# Reading a nanobody's grip on a winged helix-turn-helix regulator, one mutation at a time

The target is a winged helix-turn-helix transcriptional regulator from an unclassified *Desulfovibrio*, a member of a family best known for binding DNA. The binder is a nanobody, a single antibody domain that reaches its target with three loops, CDR1 to CDR3.

Target sequence: MEKEQFRELKTGVVFGGRTYFCALELALELIGSKWKMMLLYHLRNGALRSSELQRRMRSISGKMFTQTARALEKEGLVAREIFPVIPPRVEYSLTPAGETAVPVIMQVGYWGKAVAAMERPEG

Starting nanobody sequence: QVQLVESGGGLVQPGGSLRLSCAASGFTFSLSRMAWFRQAPGKEREGVSWLGVVGNLATYVDSVKDRFTISRHNANNTVYLQMNMLKPEDTAIYYCAAQGPFTGSLGVSGFAYWGQGTQVTVSS

Here is the predicted structure of the unmutated complex.
Amino acid sequence: MEKEQFRELKTGVVFGGRTYFCALELALELIGSKWKMMLLYHLRNGALRSSELQRRMRSISGKMFTQTARALEKEGLVAREIFPVIPPRVEYSLTPAGETAVPVIMQVGYWGKAVAAMERPEG
Amino acid sequence: QVQLVESGGGLVQPGGSLRLSCAASGFTFSLSRMAWFRQAPGKEREGVSWLGVVGNLATYVDSVKDRFTISRHNANNTVYLQMNMLKPEDTAIYYCAAQGPFTGSLGVSGFAYWGQGTQVTVSS
Repeated sequence: MEKEQFRELKTGVVFGGRTYFCALELALELIGSKWKMMLLYHLRNGALRSSELQRRMRSISGKMFTQTARALEKEGLVAREIFPVIPPRVEYSLTPAGETAVPVIMQVGYWGKAVAAMERPEG
Repeated sequence: QVQLVESGGGLVQPGGSLRLSCAASGFTFSLSRMAWFRQAPGKEREGVSWLGVVGNLATYVDSVKDRFTISRHNANNTVYLQMNMLKPEDTAIYYCAAQGPFTGSLGVSGFAYWGQGTQVTVSS
């Protein structure tokens, strides 16, 4: 990381009316959980119905799904839309800010793959 | 000051093509979802196409799929709508719209900035 980029990561930032000690702290708050990253990733190709999104996030409980989706909505990374039909259709999508997190999340995944490969020295 | 200025509208025969342009200024264009809406005479304004900020994710209403293509050129702050195989029912005022980074609704209420519109008329 270049000196200027490193300095920017150490500088305190303001987001959502709160001051964070550094940009990394903010990033961890916004997307720094297993389920947040997975939810954002699965929305990368467009909006999904709530049931389909939850299905793609295999092993997530309904409670954890709702908590994760609402946290991302509150953070402004995910939008929830309720269609006035019977029964109501609920869809989730990325906001523009949420879209910008996808490349970062993919890099986290690539790093995880690399670490896993280190355990298999014969490949 | 935010400005969105549409151009490229006009009169065209059925089956023809037009390319709309929208020049944007006064906001961070590269971080904004851009969209085209249209309003036919006597009808409500409706979404036509939406373009995200990463990966050129484009969405279209079913009636224009495979005929319209939305694109953006971030270096010149411009969004485009290529309209092919035009039909009389495509006749409308077409509006360029921009959404802020933390809003995700795709309807009219989800867009904070609007152009004045450009007329597209498809008739023989």

No laboratory binding measurements stand behind this document: every structure and every effect is a computed prediction. Residues are numbered sequentially along each chain, not by an antibody scheme.

## The site

The modelled nanobody sits on a target stretch running from L94 through P96, A97 and E99 to P103, with F15 and G76 close by. This surface is mostly nonpolar, with E99 as a prominent negative charge.

In CDR1, the side chain of R33 hydrogen-bonds to the backbone of L94, rests against P96 and forms a salt bridge with E99. In CDR2, V53 and V54 both hydrogen-bond to E99 through their backbones; V53 also covers P96 and E99, while V54 covers E99, T100 and P103. In CDR3, the backbone of P101 bonds to T95 and to the backbone of A97, and F102 lies against F15, G76 and A97.

Each variant below is compared with the parent sequence, the best design so far, and replaces it only if predicted to bind better.

## The CDR3 phenylalanine and the CDR1 arginine

The first variant combines F102K and T103Q in CDR3. In the parent sequence, F102 lies against F15, G76 and A97, while T103 only grazes T95 and P96. The variant is predicted to bind much more weakly, and the model no longer settles on a way of docking it. The parent sequence stays. A charged lysine is probably a poor substitute for an aromatic ring on this nonpolar patch, though T103Q may share the blame.

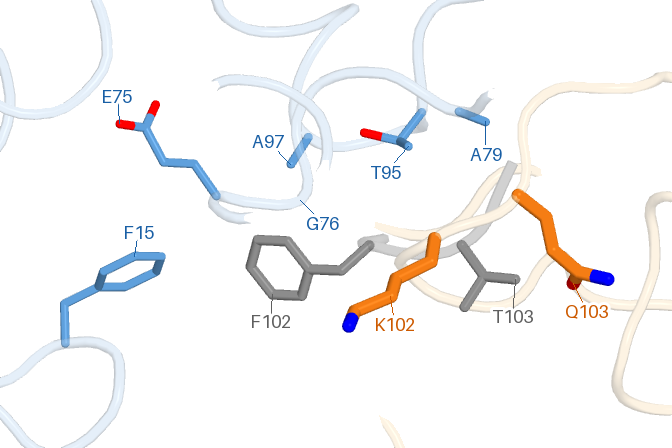
F102K and T103Q near target residues F15, G76, T95 and A97, with the old side chains in gray, the new ones in orange and the target in blue. Each close-up shows one of several predicted models, with close polar atoms joined by dashes; the text goes by what most predictions agree on, which may be fewer bonds.

Another variant pairs R33H in CDR1 with G52Y in CDR2. R33 holds the L94 backbone, P96 and E99; G52 makes only slight contact with E99. The predicted effect is strongly negative, with no dependable docked arrangement, so the parent sequence is kept. Histidine is shorter than arginine and usually uncharged, while tyrosine adds bulk where there was none. Either change could be responsible.

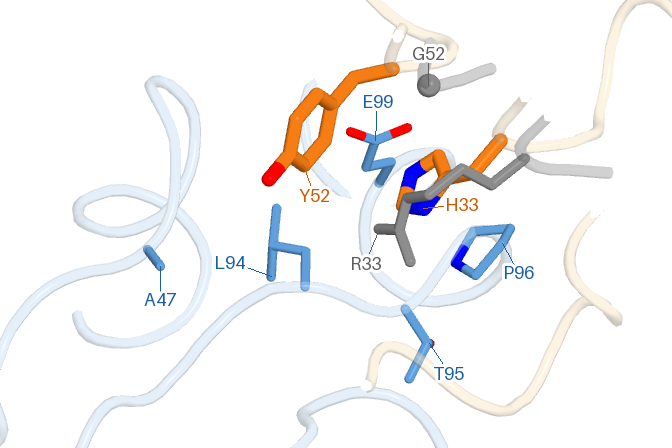
R33H and G52Y beside target residues L94, P96 and E99.

## Around P96 and E99

G100R places a long, positively charged side chain in CDR3, where glycine just brushes P96. The mutation is predicted to be neutral, and the parent sequence is unchanged. R100 touches P96 as lightly as glycine did, although neighboring Q99 now leans on P96. With so little new contact from the arginine itself, a flat result is unsurprising.

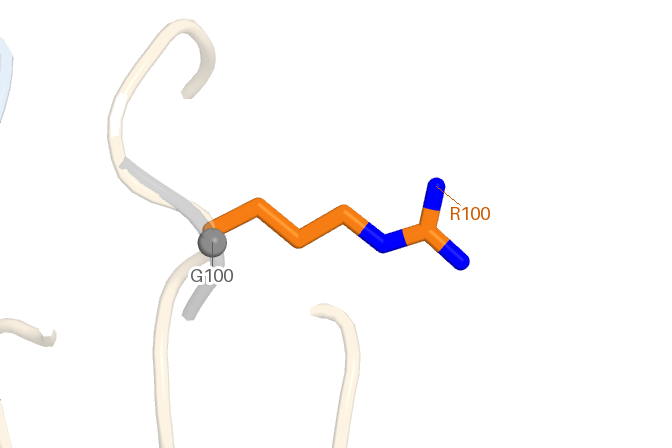
G100R in CDR3, with no target residue close enough to be drawn.

V54N and T103V come together in the following variant. V54 bonds to E99 through its backbone and covers E99, T100 and P103; T103 lightly touches T95 and P96. Predicted binding is about the same, and the parent sequence stays. The side chain of N54 now hydrogen-bonds to the backbone of E99, but the valine's nonpolar contacts are gone. V103 touches what T103 did, and L57 gains contact with E99. The new polar bond may roughly offset the lost packing.

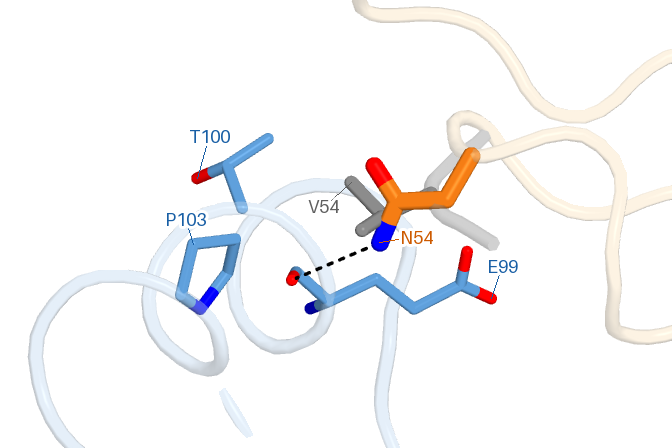
V54N in CDR2 beside target residues E99, T100 and P103.

T103I and G107S both fall in CDR3. T103 has its light contact with T95 and P96, and G107 has no steady contact with the target. Together they are predicted to diminish binding severely, with no reliable pose, and the parent sequence remains in place. Isoleucine is bulkier than threonine and serine adds a side chain where glycine had none, but the contacts don't show which change matters.

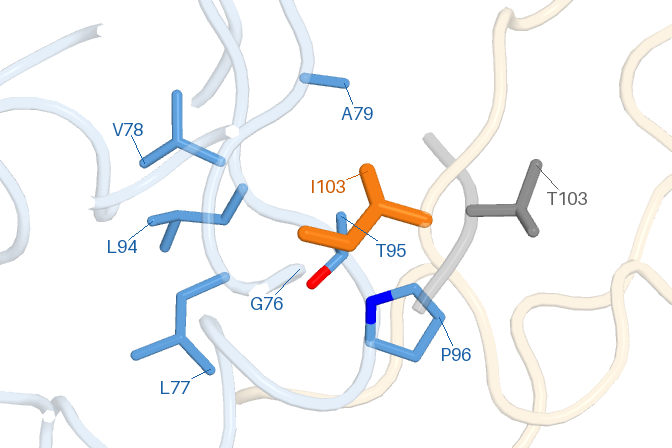
T103I laid onto the parent's pose, near target residues T95, P96 and L77.

L31G in CDR1 is tried with V53N in CDR2. L31 makes slight contact with P96 and T100, whereas V53 covers P96 and E99 and bonds to E99 through its backbone. The pair is predicted to be strongly deleterious, its placement on the target becomes uncertain, and the parent sequence is retained. Both mutations remove nonpolar surface near P96, a plausible reason for the loss, but their separate effects are unknown.

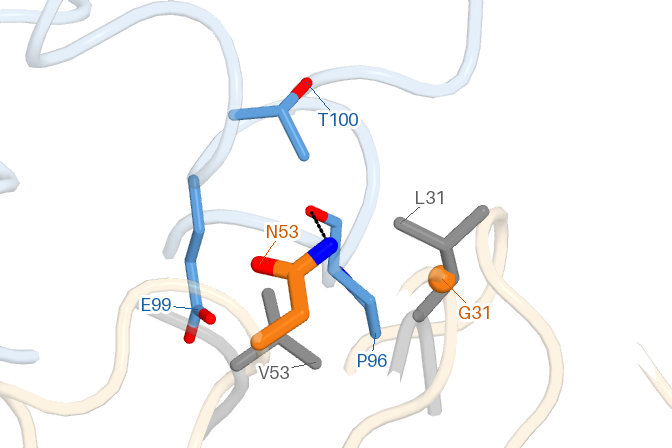
L31G and V53N around target residues P96, E99 and T100.

## The middle of CDR2 and the CDR3 backbone

G55L in CDR2 is joined by L106F in CDR3. Neither original residue has a steady contact with the target. This variant is predicted to bind more tightly and becomes the new parent sequence. L55 now covers R44, E99 and V102 and bonds to E99 through its backbone, while F106 merely skims S93. L57 gains contact with R44, and R33 loses its salt bridge with E99 but keeps its other contacts. The added nonpolar surface of L55 is the likeliest source of the gain, though the two mutations were not separated.

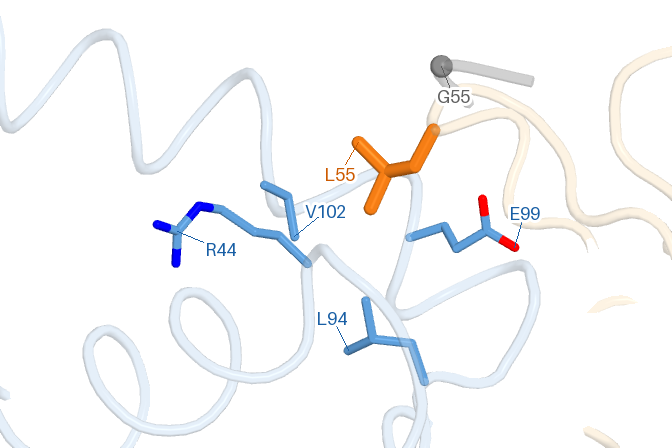
G55L in CDR2 beside target residues R44, E99 and V102.

That new leucine is then changed in L55Y, alongside P101H in CDR3. L55 has the contacts just described; P101 bonds through its backbone to T95 and A97. The predicted effect is negative and large, with no trustworthy pose, so the parent sequence keeps L55 and P101. Tyrosine is larger and more polar than leucine, and histidine lacks proline's rigid ring. The result cannot be assigned to either one.

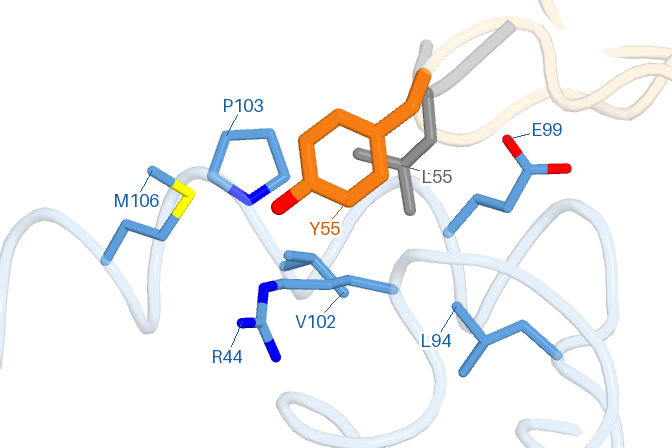
L55Y laid onto the parent's pose, near target residues R44, E99 and V102.

P101I and T103S keep the focus on CDR3. P101 supplies the backbone bonds to T95 and A97, and T103 touches T95 and P96 lightly. The variant is predicted to bind worse, though it still docks, and the parent sequence stands. I101 rests against P96 and A97 and keeps the backbone bond to A97, but the one to T95 disappears; S103 touches the same residues as before. Without proline's ring, the loop may hold its shape less well.

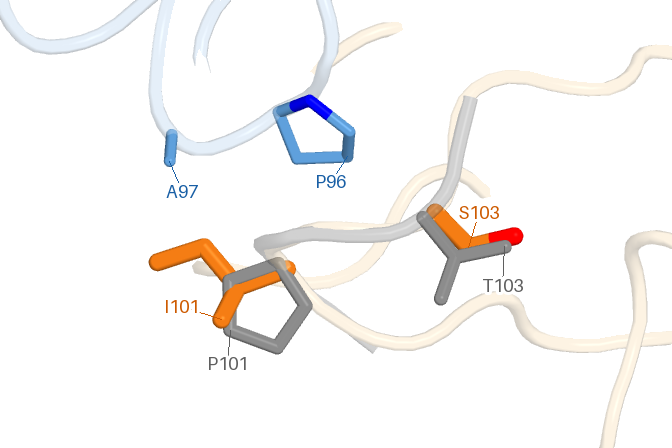
P101I and T103S beside target residues P96 and A97.

V53P is tested alone. V53 covers P96 and E99 and bonds to E99 through its backbone. The mutation is predicted to make little difference, so the parent sequence is not replaced. P53 still covers P96 and E99, but the backbone bond is gone. Proline is also nonpolar, and the preserved contact may compensate for the missing bond.

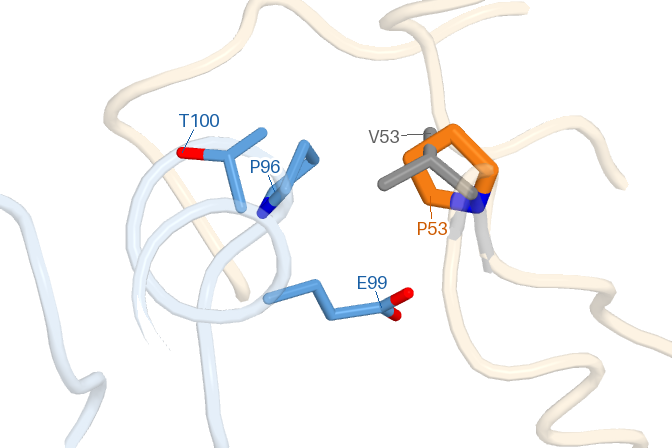
V53P in CDR2 beside target residues P96 and E99.

## CDR3 against F15, and its neighbors

F102Q is paired with F106S. F102 lies against F15, G76 and A97; F106 makes only slight contact with S93. Predicted binding falls sharply, no clear docking emerges, and the parent sequence keeps both phenylalanines. Glutamine is polar and lacks the ring that covers F15, which could explain much of the loss, although F106S is a possible contributor.

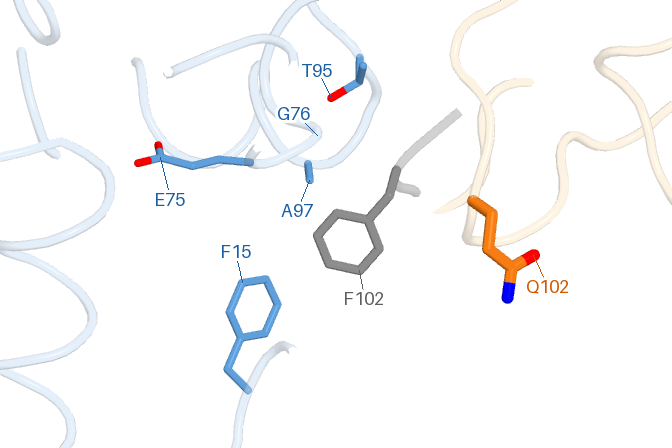
F102Q laid onto the parent's pose, near target residues F15, G76 and A97.

F102I comes with G104D. Here F102 has the same contacts, and G104 lightly touches A79, S93 and T95. This variant too is predicted to bind far worse, without a convincing pose, and is not carried forward. Isoleucine is nonpolar but not aromatic, so greasiness alone may not suffice at 102. The new negative charge at 104 could equally be at fault.

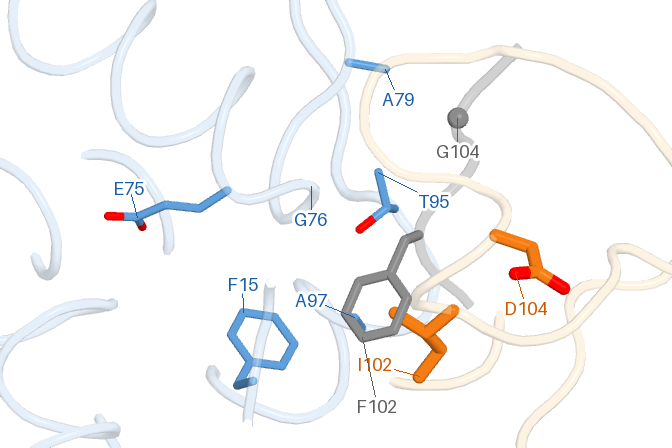
F102I and G104D laid onto the parent's pose, near target residues F15, A79, T95 and A97.

V54N returns, now with P101M. In this parent sequence V54 covers E99, T100 and P103, and P101 makes its backbone bonds to T95 and A97. The combination is predicted to be deleterious, though not drastically, and the parent sequence stays. The side chain of N54 bonds to the backbones of E99 and T100, while M101 keeps both backbone bonds and adds contact with P96 and A97. The contacts therefore look healthy; a looser loop without proline is one possible cost.

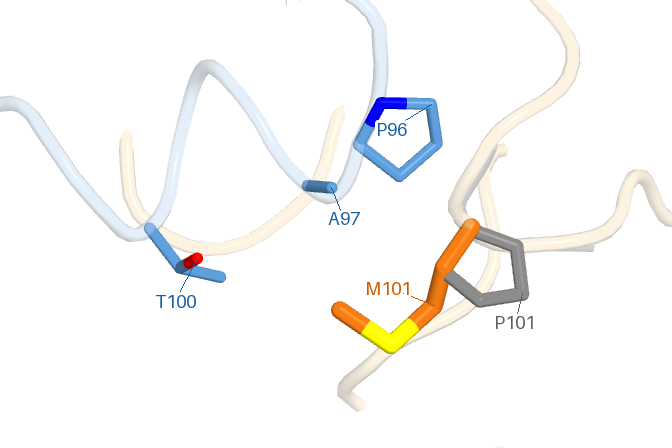
P101M in CDR3 beside target residues P96 and A97.

## CDR1, CDR2 and the edge of CDR3

R33H is tried again, this time with G52L. R33 bonds to the L94 backbone and rests against P96; G52 lightly touches E99. Binding is predicted to be much weaker, with the docking unresolved, and the parent sequence is kept. Since R33 had no salt bridge to lose here, its reach and its bond to L94 may matter in their own right, but G52L again clouds the reading.

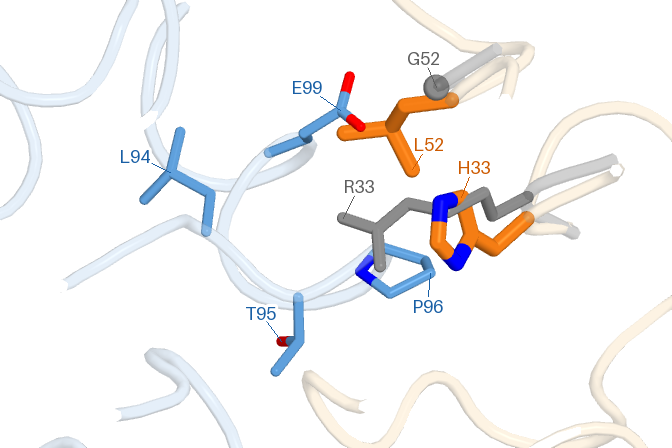
R33H and G52L laid onto the parent's pose, near target residues L94, P96 and E99.

S32H in CDR1 is combined with T103V in CDR3. S32 has no steady contact with the target, and T103 touches T95 and P96 lightly. The variant is predicted to be beneficial and becomes the parent sequence. Yet H32 makes no steady contact either, and V103 touches only what T103 did. P101 gains contact with A97, while L57 loses R44. These small shifts don't really explain the improvement.

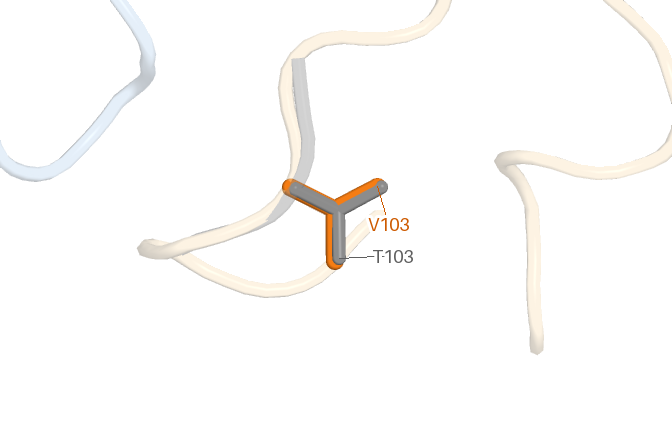
T103V in CDR3, with no target residue close enough to be drawn.

G52W and L55T alter CDR2 at two points. G52 lightly touches E99, and L55 covers R44, E99 and V102 while its backbone bonds to E99. The pair is predicted to be highly deleterious, the docked arrangement is lost, and the parent sequence is unchanged. Threonine offers less nonpolar surface than leucine, and tryptophan is very bulky beside E99; either could be the cause.

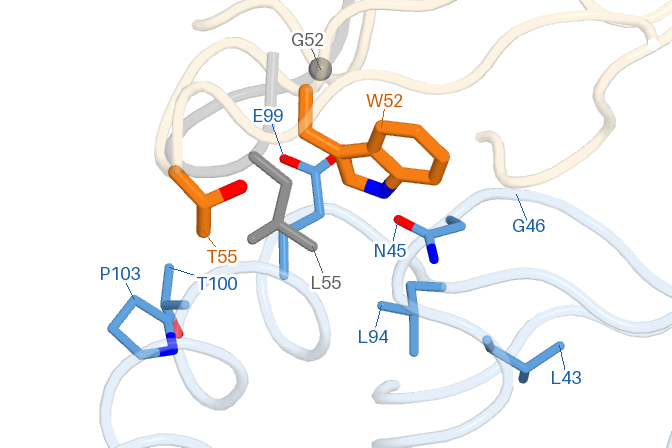
G52W and L55T near target residues E99, T100 and P103.

G100R is now made in the current parent sequence, where G100 still only brushes P96. This time the mutation is predicted to boost binding, and it is carried forward. R100 itself makes no more contact than glycine did, but V54 regains its backbone bond to E99 and L57 again touches R44. Any benefit may thus be indirect, and it appears to depend on the surrounding sequence.

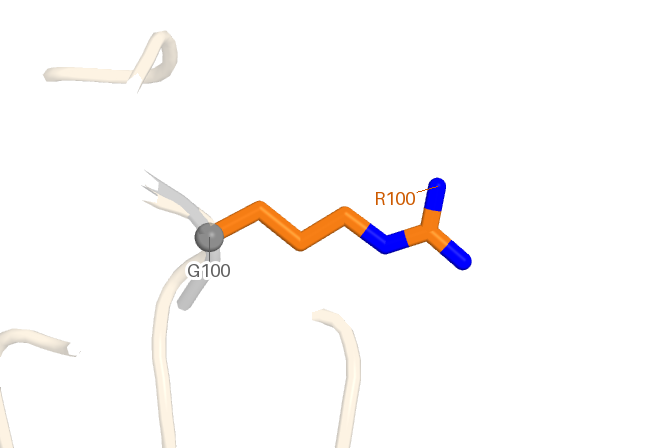
G100R in the updated parent sequence, with no target residue close enough to be drawn.

R100N then replaces that arginine, whose direct contact is just a light touch on P96. The mutation is predicted to weaken binding greatly, and the model finds no dependable pose, so R100 stays. Asparagine is shorter and uncharged, but glycine was tolerated here, so neither property accounts for the size of the drop. The contacts leave it unexplained.

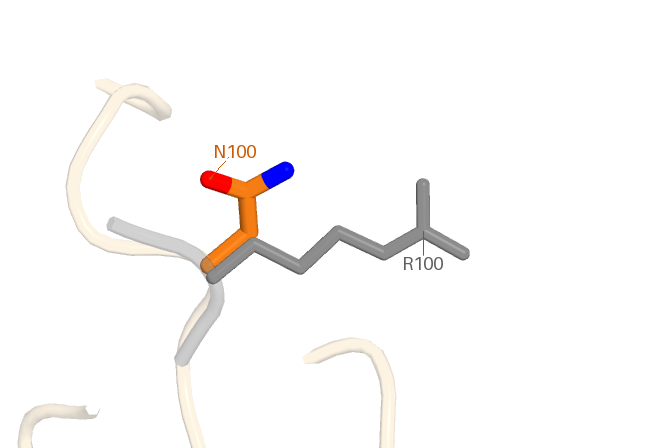
R100N laid onto the parent's pose, with no target residue close enough to be drawn.

## The final design

The best design carries S32H, G55L, G100R, T103V and L106F, and is predicted to bind far better than the starting nanobody.

Final nanobody sequence: QVQLVESGGGLVQPGGSLRLSCAASGFTFSLHRMAWFRQAPGKEREGVSWLGVVLNLATYVDSVKDRFTISRHNANNTVYLQMNMLKPEDTAIYYCAAQRPFVGSFGVSGFAYWGQGTQVTVSS

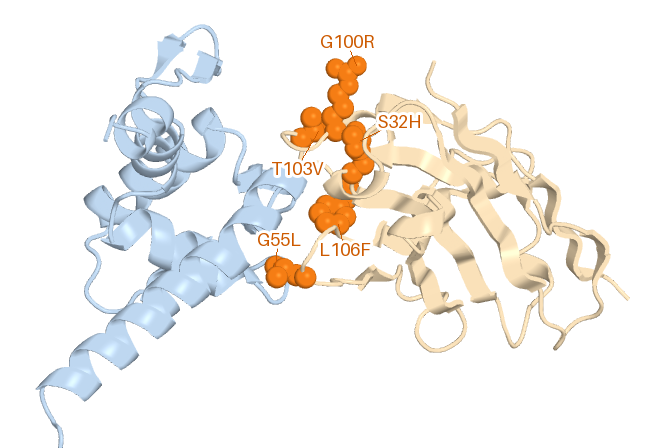
The whole final complex, with the target in pale blue, the nanobody in pale orange and the side chains that differ from the start as orange spheres.

## What this target wants from a binder

The predictions favor a mostly nonpolar surface anchored by a few hydrogen bonds. At 102, they favor phenylalanine against F15, G76 and A97: lysine, glutamine and isoleucine all fare badly, though each arrives with a second mutation. At 55, leucine suits the surface formed by R44, E99 and V102, while tyrosine and threonine appear only in losing pairs.

Position 53 seems to want a compact nonpolar side chain against P96 and E99. Proline serves about as well as valine, while asparagine fails alongside L31G. Position 54 is less strict, since asparagine can trade packing for hydrogen bonds, but it brings no predicted gain. Proline is the safest choice at 101, where histidine, isoleucine and methionine all accompany weaker predictions.

Arginine at 33 is worth keeping for its bond to the L94 backbone and its contact with P96; histidine was tried only with a bulky residue at 52. Glycine is the prudent choice at 52, because tyrosine, leucine and tryptophan all appear in poor variants.

At the edge of CDR3, valine is acceptable at 103, and arginine at 100 helps only in the later sequence. Such background dependence is a reason to retest a neutral mutation after the parent changes. What the predictions advise against is polar or charged replacements at 102, extra bulk at 52, and swapping out P101 for the sake of more contact.